# Minibinder mutations against an archaeal lactoylglutathione lyase

The target was an archaeal lactoylglutathione lyase, possibly a single domain of it, and the binder was a 94-residue miniprotein.

Target sequence: MYFEEEDLDSFLKKLKEMNSIEYVHELKEQPWGQRVIRFYDPDMHIIEVGEPMESVVKRLLSEGLPVEETSKRTLMPEEFVRQFL

Starting binder: SASERWVMASDLARAMRSMRSEEEAEEFIAFVRDFFERRGVEVYIEAQFYPPEDGEPPAAGLNVLPVFLLVGVSPEEADRLSAEALEEWRRARQ

In silico complex, binder last:
């Protein structure tokens, strides 16, 4: 199952405080710039939680990535990316 | 103009990320294209599939970057249309 969290850092703090969670991997950044975490639920199903993609676009632009590069990385058209300038 | 605005259909992208196979995802893409075509709403769809990552269990979920954008609708209308599309999709698969 896949979910999104606007404040992924706060979510991770809560998750780590549980001390009972089995993680598939550490927090990682996908090739498209999205931070994600994967872990197991009590029935051993994989849960994925990631940042909203609008937040990823905004962050890449704020870090100085040009519109064209942001577009290529996220598969979003340049017209959409420019809306966040 | 407002007709030139691009709006994320985030619920559709999230639904695809929870699917179990590329085959189901491709069927979903075709369904979404048809849904919006019938309503005269322009939709932009892209998806990039990636191989399973090292250390993932064999039943790991779909590793995809999905993009669903609607053109010329408000965010509120995009949410409503996306909810209708998902309801119709789920009903068709019962």
């Amino acid at each position: 199952m896949y979910f999104e969290e606007e404040d992924l850092d706060s979510f991770l703090k809560k998750l780590k405080e549980m001390n009972s969670i089995e993680y598939v991997h550490e927090l990682k950044e996908q090739p498209w710039g999205q931070r994600v975490i994967r872990f197991y639920d009590p029935d051993m199903h994989i849960i994925e939680v990631g940042e909203p993609m609008e937040s990823v676009v905004k962050r890449l632009l704020s870090e100085g990535l040009p519109v064209e590069e942001t577009s290529k990385r996220t598969l979003m058209p340049e017209e959409f990316v420019r809306q966040f300038l | 103009s407002a007709s030139e605005r691009w709006v994320m259909a985030s619920d559709l992208a999230r639904a695809m990320r929870s699917m179990r196979s590329e085959e189901e995802a491709e069927e979903f893409i075709a369904f979404v294209r048809d849904f919006f075509e019938r309503r005269g709403v322009e939709v932009y769809i892209e998806a990039q599939f990636y191989p399973p990552e090292d250390g993932e269990p064999p039943a790991a979920g779909l590793n995809v970057l999905p993009v669903f954008l609607l053109v010329g609708v408000s965010p509120e209308e995009a949410d409503r249309l996306s909810a209708e599309a998902l309801e119709e999709w789920r009903r068709a698969r019962q």

The site included a largely hydrophobic stretch of the target, formed by Leu75, Met76, Pro77 and Phe80, which faced the binder's strands. Nearby, the target's Trp32, Lys28 and Arg38 met a binder loop, while its Tyr2 lay against the binder's first helix.

All structures and binding outcomes here were computed, with no experimental measurements behind them. Each variant was made from the best design so far and compared with it. Mutations always refer to the binder.

## E56S

When E56S was introduced, the predicted verdict for binding was a large impairment. The binder's loop residue Glu56 had formed a salt bridge with the target's Arg38. Serine is shorter and uncharged, so it probably could not replace that attraction. The variant could not be placed reliably on the target and was dropped.

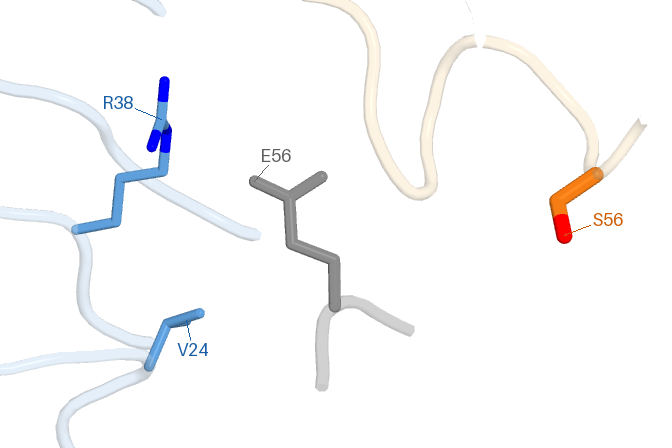
E56S overlaid on the earlier pose near Val24 and Arg38, with the old side chain in gray, the new one in orange and target residues in blue. The close-ups each come from a single predicted structure, whose polar contacts are dashed; the text follows the consensus of the predictions, so the two can differ.

## Y50D + L69M

With Y50D + L69M introduced, the predicted affinity fell sharply. The binder's loop residue Tyr50 had rested against the target's Pro31 and Trp32, and Leu69, in the third strand, against the target's Pro77 and Phe80. Aspartate replaced an aromatic surface with a charge, while methionine stayed hydrophobic but was more flexible. No dependable complex emerged, and the loss could not be assigned to either mutation. Neither was kept.

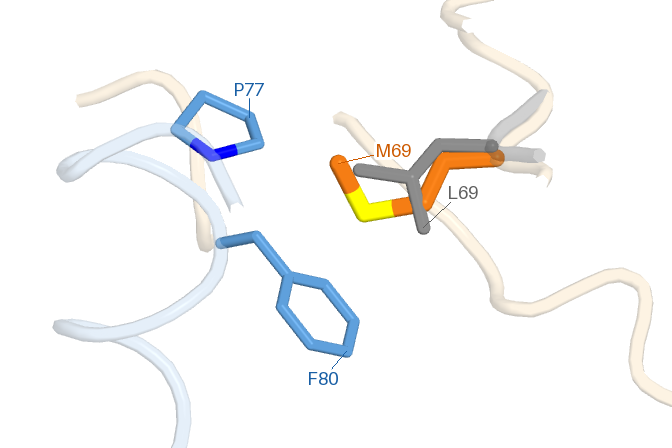
L69M overlaid on the earlier pose, beside the target's Pro77 and Phe80.

## E56Q

With E56Q, modelled binding weakened greatly, and the binder's placement became uncertain. Glutamine is about the size of glutamate but cannot form a salt bridge with the target's Arg38. This suggested that length and polarity were not enough without the negative charge. Glu56 stayed.

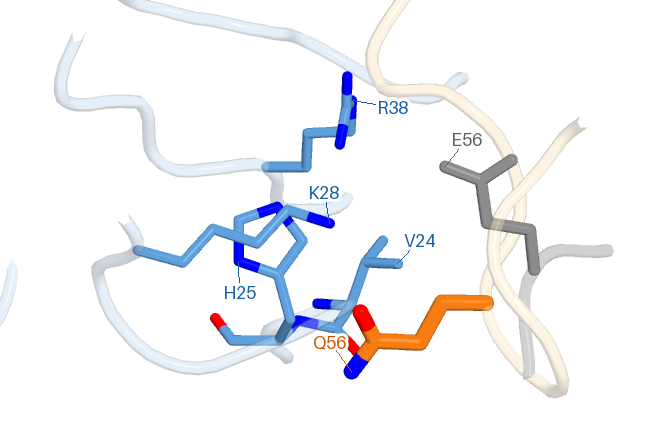
E56Q overlaid on the earlier pose, with the target's Val24, His25, Lys28 and Arg38.

## L65H

When L65H was introduced, the predicted verdict was an improvement. In the binder's third strand, Leu65 had sat among the target's Trp32, Met53, Thr74 and Leu75. Histidine kept the packing with Trp32, Met53 and Leu75 and added a hydrogen bond to the Thr74 backbone. Its ring probably suited a spot that offered both nonpolar surface and a polar backbone group.

Elsewhere, the binder's Gln48 gained contact with the target's Leu75, and its Tyr50 formed a hydrogen bond to the target's Arg38. The binder's Met8 lost its packing with the target's Met76, as did its Arg14 with the target's Tyr2 and Glu4. This variant became the best design so far.

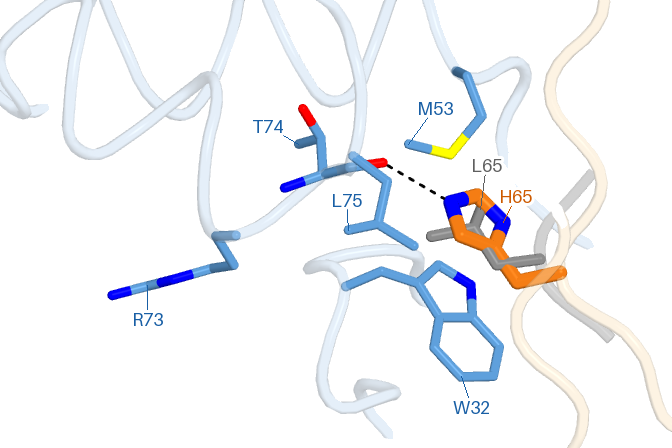
L65H among the target's Trp32, Met53, Arg73, Thr74 and Leu75.

## E53D + V67I

With E53D + V67I introduced, the computed affinity fell. In the binder's loop, Asp53 preserved the salt bridge that Glu53 had made with the target's Lys28. In the third strand, Ile67 touched the target's Leu75 and Met76 just as valine had. These contacts did not explain the decline, although the hydrogen bond from the binder's Tyr50 to the target's Arg38 disappeared. The pair was not carried forward.

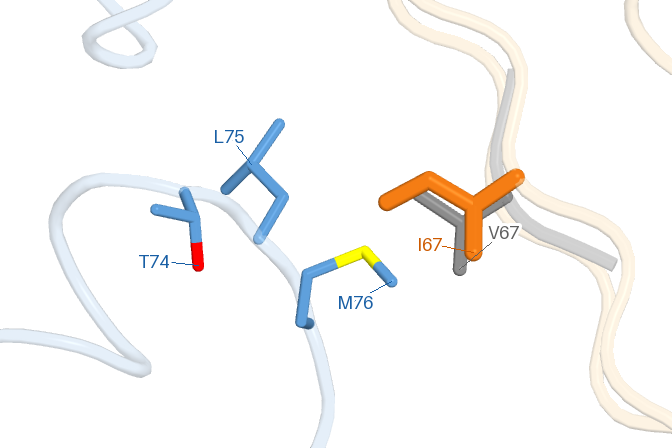
V67I beside the target's Thr74, Leu75 and Met76.

## Y44F + E53K

With Y44F + E53K, predicted binding weakened greatly, leaving no trustworthy arrangement of the complex. Tyr44, in the binder's second strand, had leaned on the target's Pro77 and hydrogen-bonded to its Leu75 backbone. Phenylalanine lacks the hydroxyl that presumably made that bond. Lys53 put a positive charge where the binder had paired with the target's Lys28. Either could have been costly, and both were discarded.

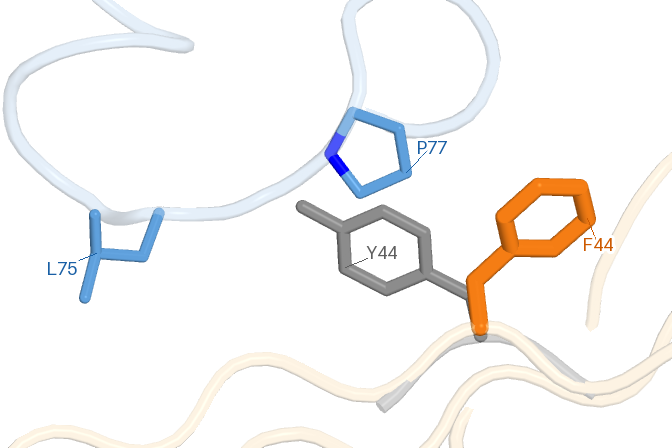
Y44F overlaid on the earlier pose, near the target's Leu75 and Pro77.

## Y50S + L69D

When Y50S + L69D was introduced, the computed verdict was a severe impairment. Serine removed the binder ring that had met the target's Trp32, and was probably too short to hydrogen-bond to its Arg38. Asp69 brought a charge to the spot facing the target's nonpolar Pro77 and Phe80, where shedding water would be expensive. The variant had no reliable docked structure and was dropped, with the share of each mutation unknown.

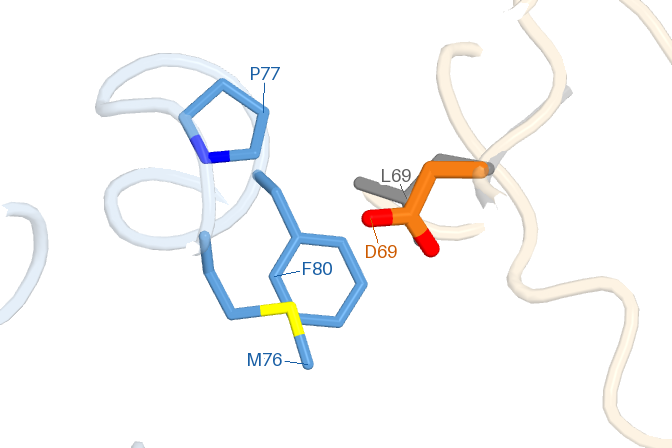
L69D overlaid on the earlier pose, with the target's Met76, Pro77 and Phe80.

## P58L + V67K

With P58L + V67K introduced, the predicted affinity fell. The binder's loop residue Pro58 had only grazed the target's Ile46, and leucine made no consistent contact. Lys67 stayed against the target's Met76 but traded valine's packing with Leu75 for a hydrogen bond to that residue's backbone.

The binder's Tyr44 lost its own bond to the same backbone, so lysine may simply have displaced an existing partner. The binder's Tyr50 also lost its bond to the target's Arg38 while gaining contact with Pro31. The effects of the two mutations could not be separated, and neither was kept.

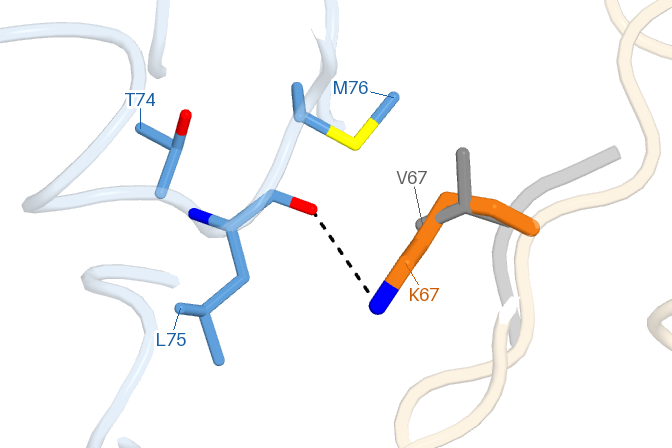
V67K beside the target's Thr74, Leu75 and Met76.

## P57A

With P57A, modelled binding held about steady. The binder's loop residue Pro57 had nestled against the target's Val24 and Ile46. Alanine instead touched the target's Tyr40 and hydrogen-bonded to it through the binder backbone. The neighbouring Glu56 gained contact with the target's Ile46 but lost a salt bridge to Lys28, which it had in the L65H design. Gains and losses appeared to balance, and proline was retained.

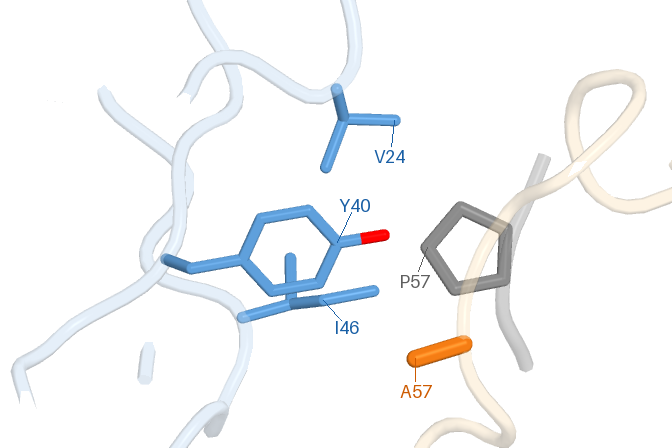
P57A with the target's Val24, Tyr40 and Ile46.

## R5F

When R5F was introduced, the predicted verdict was a large impairment, with no well-defined binding position. Arg5, in a loop just before the binder's first strand, had made only glancing contact with the target's Gln83. So light a contact did not explain the size of the loss on exchanging a charged side chain for an aromatic one. Arg5 stayed.

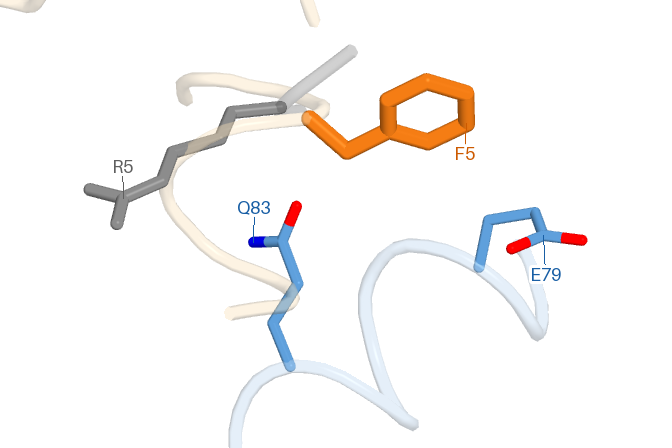
R5F overlaid on the earlier pose, near the target's Glu79 and Gln83.

## E56D

With E56D introduced, the computed affinity held roughly steady. The binder's Glu56 had formed salt bridges with the target's Lys28 and Arg38, whereas the shorter aspartate merely brushed Val24 and Lys28. Set beside the serine and glutamine variants, which were made before L65H, this suggested that negative charge near these basic residues mattered more than the exact salt bridges. The mutation was not adopted.

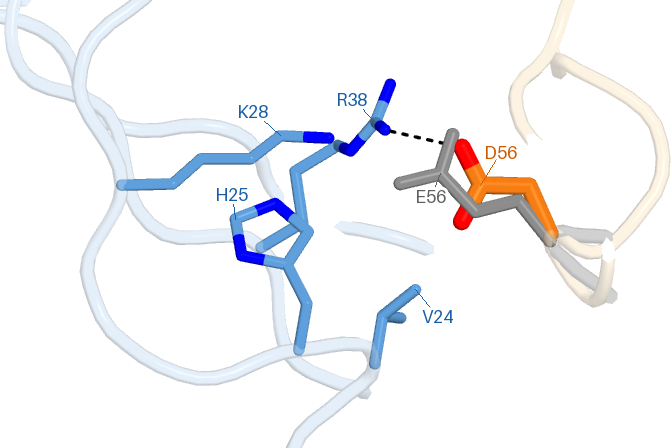
E56D with the target's Val24, His25, Lys28 and Arg38.

## E46K + E53D

With E46K + E53D, predicted binding improved. Glu46, in the binder's second strand, had scarcely reached the target's Leu75. Lysine lay against it, plausibly using the long nonpolar part of its side chain. The binder's Asp53 maintained the salt bridge to the target's Lys28.

The new packing was a possible source of the gain, but neither mutation was tested alone, and E53D had also appeared in a variant predicted to bind less well. Both were carried forward with L65H as the best design so far.

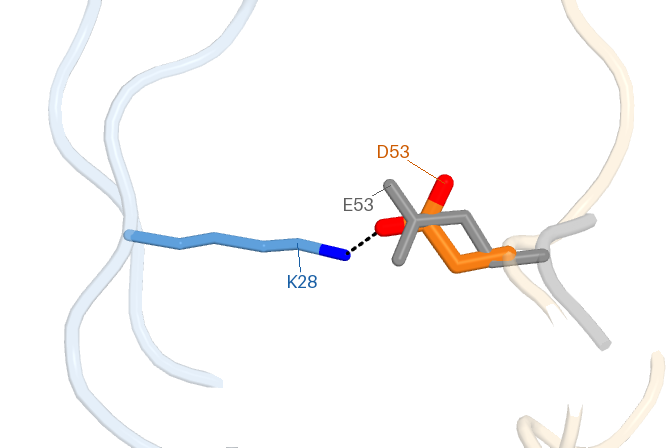
E53D beside the target's Lys28.

## R5T + E56W

When R5T + E56W was introduced, the modelled verdict was an impairment. The binder's Thr5, like arginine, only skimmed the target's Gln83. Trp56 lay against the target's Arg38, Ile46 and Glu48, giving up glutamate's salt bridges to Lys28 and Arg38 and its contact with Val24.

The binder's Gly55 gained a backbone hydrogen bond to the target's Arg38, but its Tyr50 lost the bond to that residue. The binder's Gln48 and Pro57 also came away from the target's Leu75 and Val24, respectively. Added bulk seemed a poor substitute for charge, though R5T may have contributed. The pair was dropped.

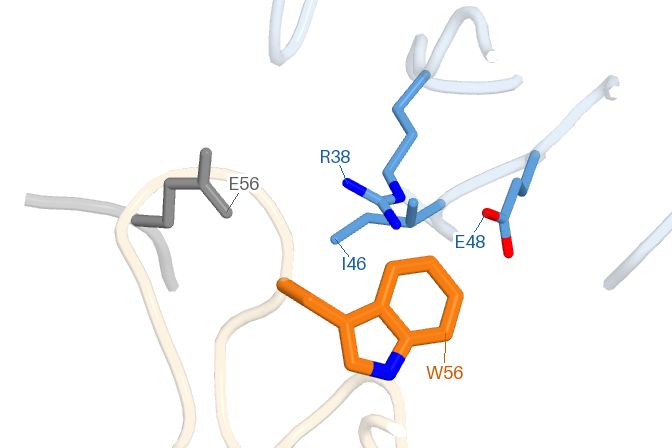
E56W with the target's Arg38, Ile46 and Glu48, and the earlier binder overlaid on the new pose.

## R17W

With R17W introduced, the predicted affinity fell. Arg17, in the binder's first helix, had both lain against the target's Tyr2 and hydrogen-bonded to it. Tryptophan kept only the packing, suggesting that the polar interaction was useful. The bond between the binder's Tyr50 and the target's Arg38 was lost as well. Arg17 was retained.

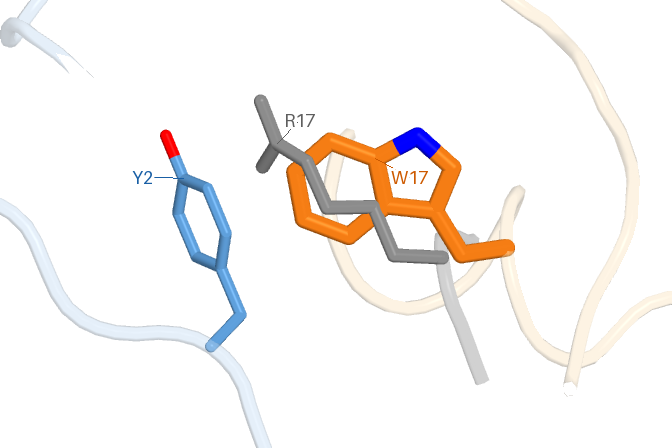
R17W beside the target's Tyr2.

## Q48H

With Q48H, computed binding held about steady. Gln48, in the binder's second strand, had touched the target's Leu75. Histidine kept this contact and also reached the target's Trp32, but the binder's Val67 lost contact with Leu75. The packing seemed to have been redistributed without net benefit, and glutamine stayed.

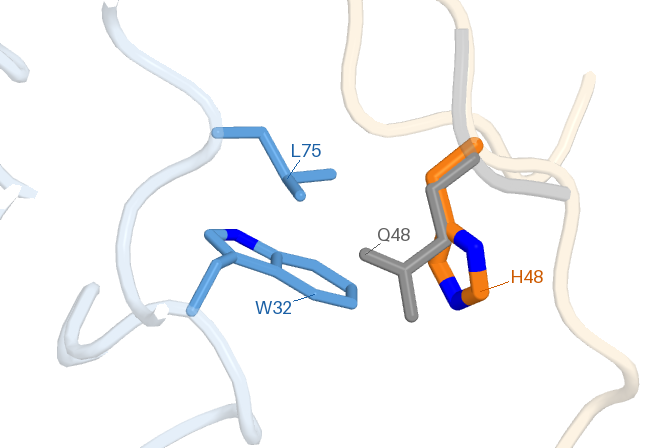
Q48H with the target's Trp32 and Leu75.

## Y50N

When Y50N was introduced, the predicted verdict was an impairment. The binder's Asn50 still touched the target's Trp32 but lacked tyrosine's hydrogen bond to Arg38, and the binder's Val67 came away from the target's Leu75. Tyrosine probably suited this loop position because it combined a broad ring with a far-reaching hydroxyl. It was kept.

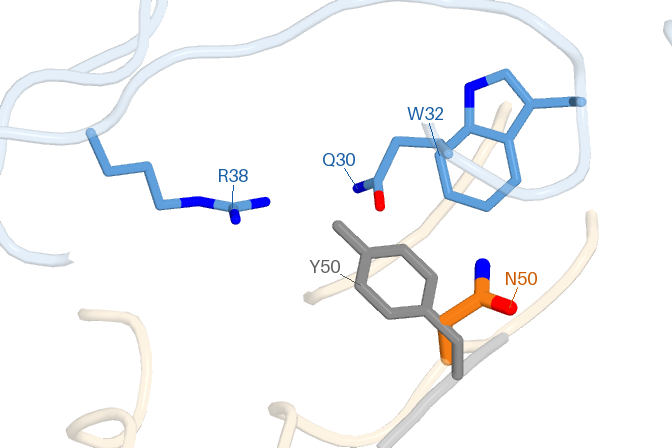
Y50N with the target's Gln30, Trp32 and Arg38.

## Q48K

With Q48K introduced, the modelled affinity fell. The binder's Lys48 touched the target's Leu75 as glutamine had, so the direct contact did not account for the result. The binder's Tyr50 gained contact with the target's Pro31 and lost its hydrogen bond to Arg38. Since histidine had been tolerated, a full positive charge next to the binder's Lys46 may have been unfavorable. The variant was set aside.

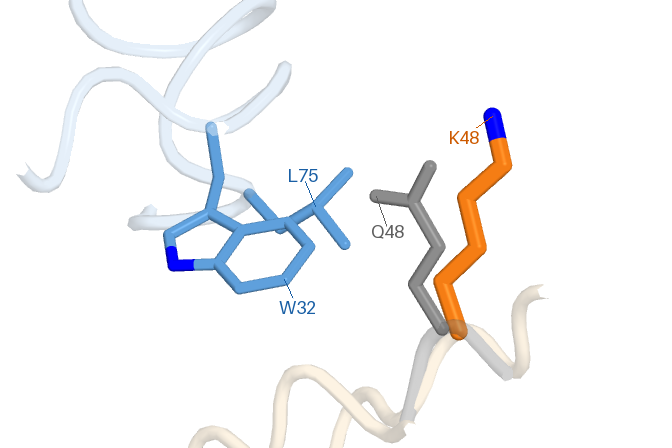
Q48K with the target's Trp32 and Leu75.

## A60S

With A60S, predicted binding was essentially unchanged. The binder's loop residue Ala60 had touched the target's Ile46 in the starting design but by now had no lasting contact. Serine only grazed the target's Met1, so the added hydroxyl apparently had little to offer. Alanine was retained.

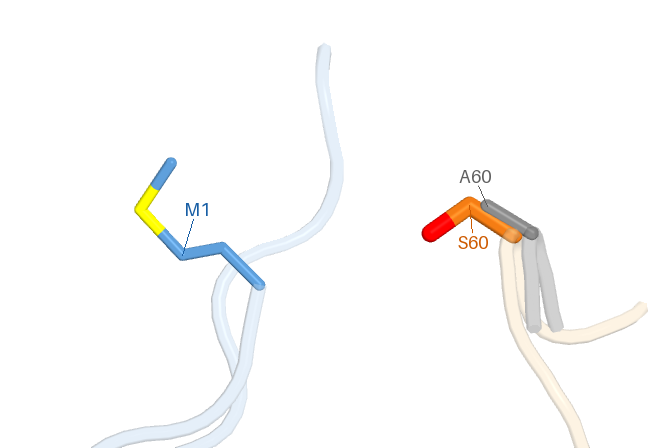
A60S near the target's Met1.

## E56L

When E56L was introduced, the computed verdict was an impairment. The binder's Leu56 rested against the target's Arg38, without glutamate's salt bridges or its contact with Val24. The binder also lost the Tyr50 bond to the target's Arg38, Gln48 packing with Leu75 and Pro57 packing with Val24.

New contacts from the binder's Arg14 and Tyr50 to the target's Tyr2 and Pro31, respectively, did not compensate, nor did a salt bridge from its Arg17 to the target's Glu48. The result again pointed to a need for negative charge, and Glu56 stayed.

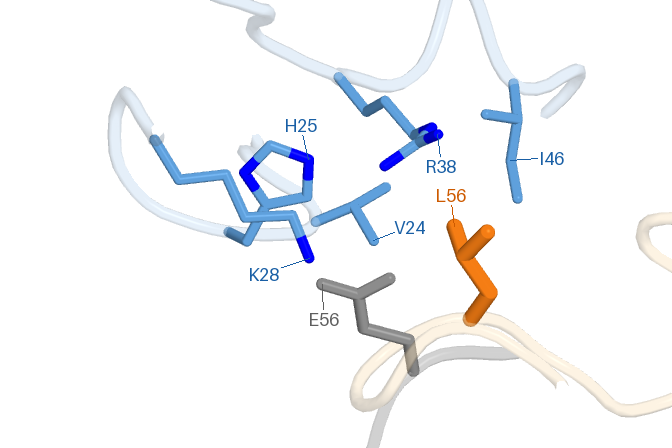
E56L with the target's Val24, His25, Lys28, Arg38 and Ile46.

## The resulting design

The best design overall carried E46K + E53D + L65H. It was predicted to bind far better than the starting design, with a confidently modelled interface.

Final binder: SASERWVMASDLARAMRSMRSEEEAEEFIAFVRDFFERRGVEVYIKAQFYPPDDGEPPAAGLNVHPVFLLVGVSPEEADRLSAEALEEWRRARQ

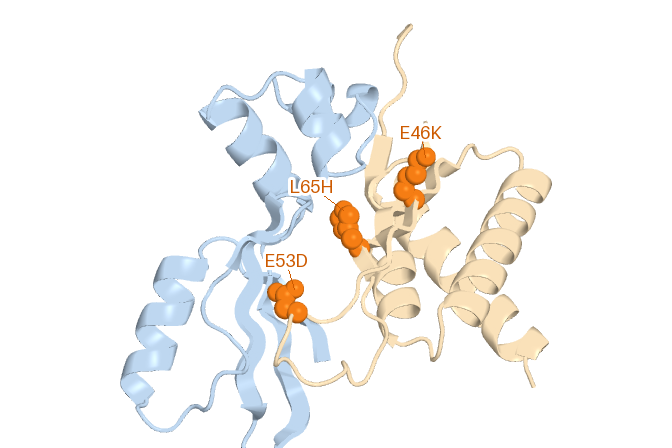
The final complex, with the target in pale blue, the binder in pale orange and the side chains that differ from the start as orange spheres.

## What the target wants from a binder

The predictions favored nonpolar cover over the target's stretch from Leu75 to Phe80, supplied by the binder's Trp6, Met8, Val67 and Leu69, with Lys46 and Gln48 also against Leu75. Hydrogen bonds to the target's backbone complemented it, from the binder's Tyr44 to Leu75 and His65 to Thr74. Histidine at position 65 was the only gain traced to a single mutation.

Facing the target's Lys28 and Arg38, the predictions favored an acidic binder loop. Position 56 accepted glutamate or aspartate, while every variant with an uncharged residue there was predicted to bind less well. Position 53 paired with Lys28 using either acid.

They also favored binder side chains that both packed and hydrogen-bonded: Arg17 at the target's Tyr2, and Tyr50 at its Trp32 and Arg38. Loss of the Tyr50 bond repeatedly accompanied weaker predicted binding, although it was not shown to be the cause. Small changes at binder positions 57 and 60 were tolerated.

The predictions argued against removing the charge at binder position 56, shrinking Tyr50, or placing phenylalanine at 5, tryptophan at 17 or lysine at 48. On the less certain evidence of paired mutations, they also disfavored lysine at 53, charges at 67 or 69, and removal of the Tyr44 hydroxyl.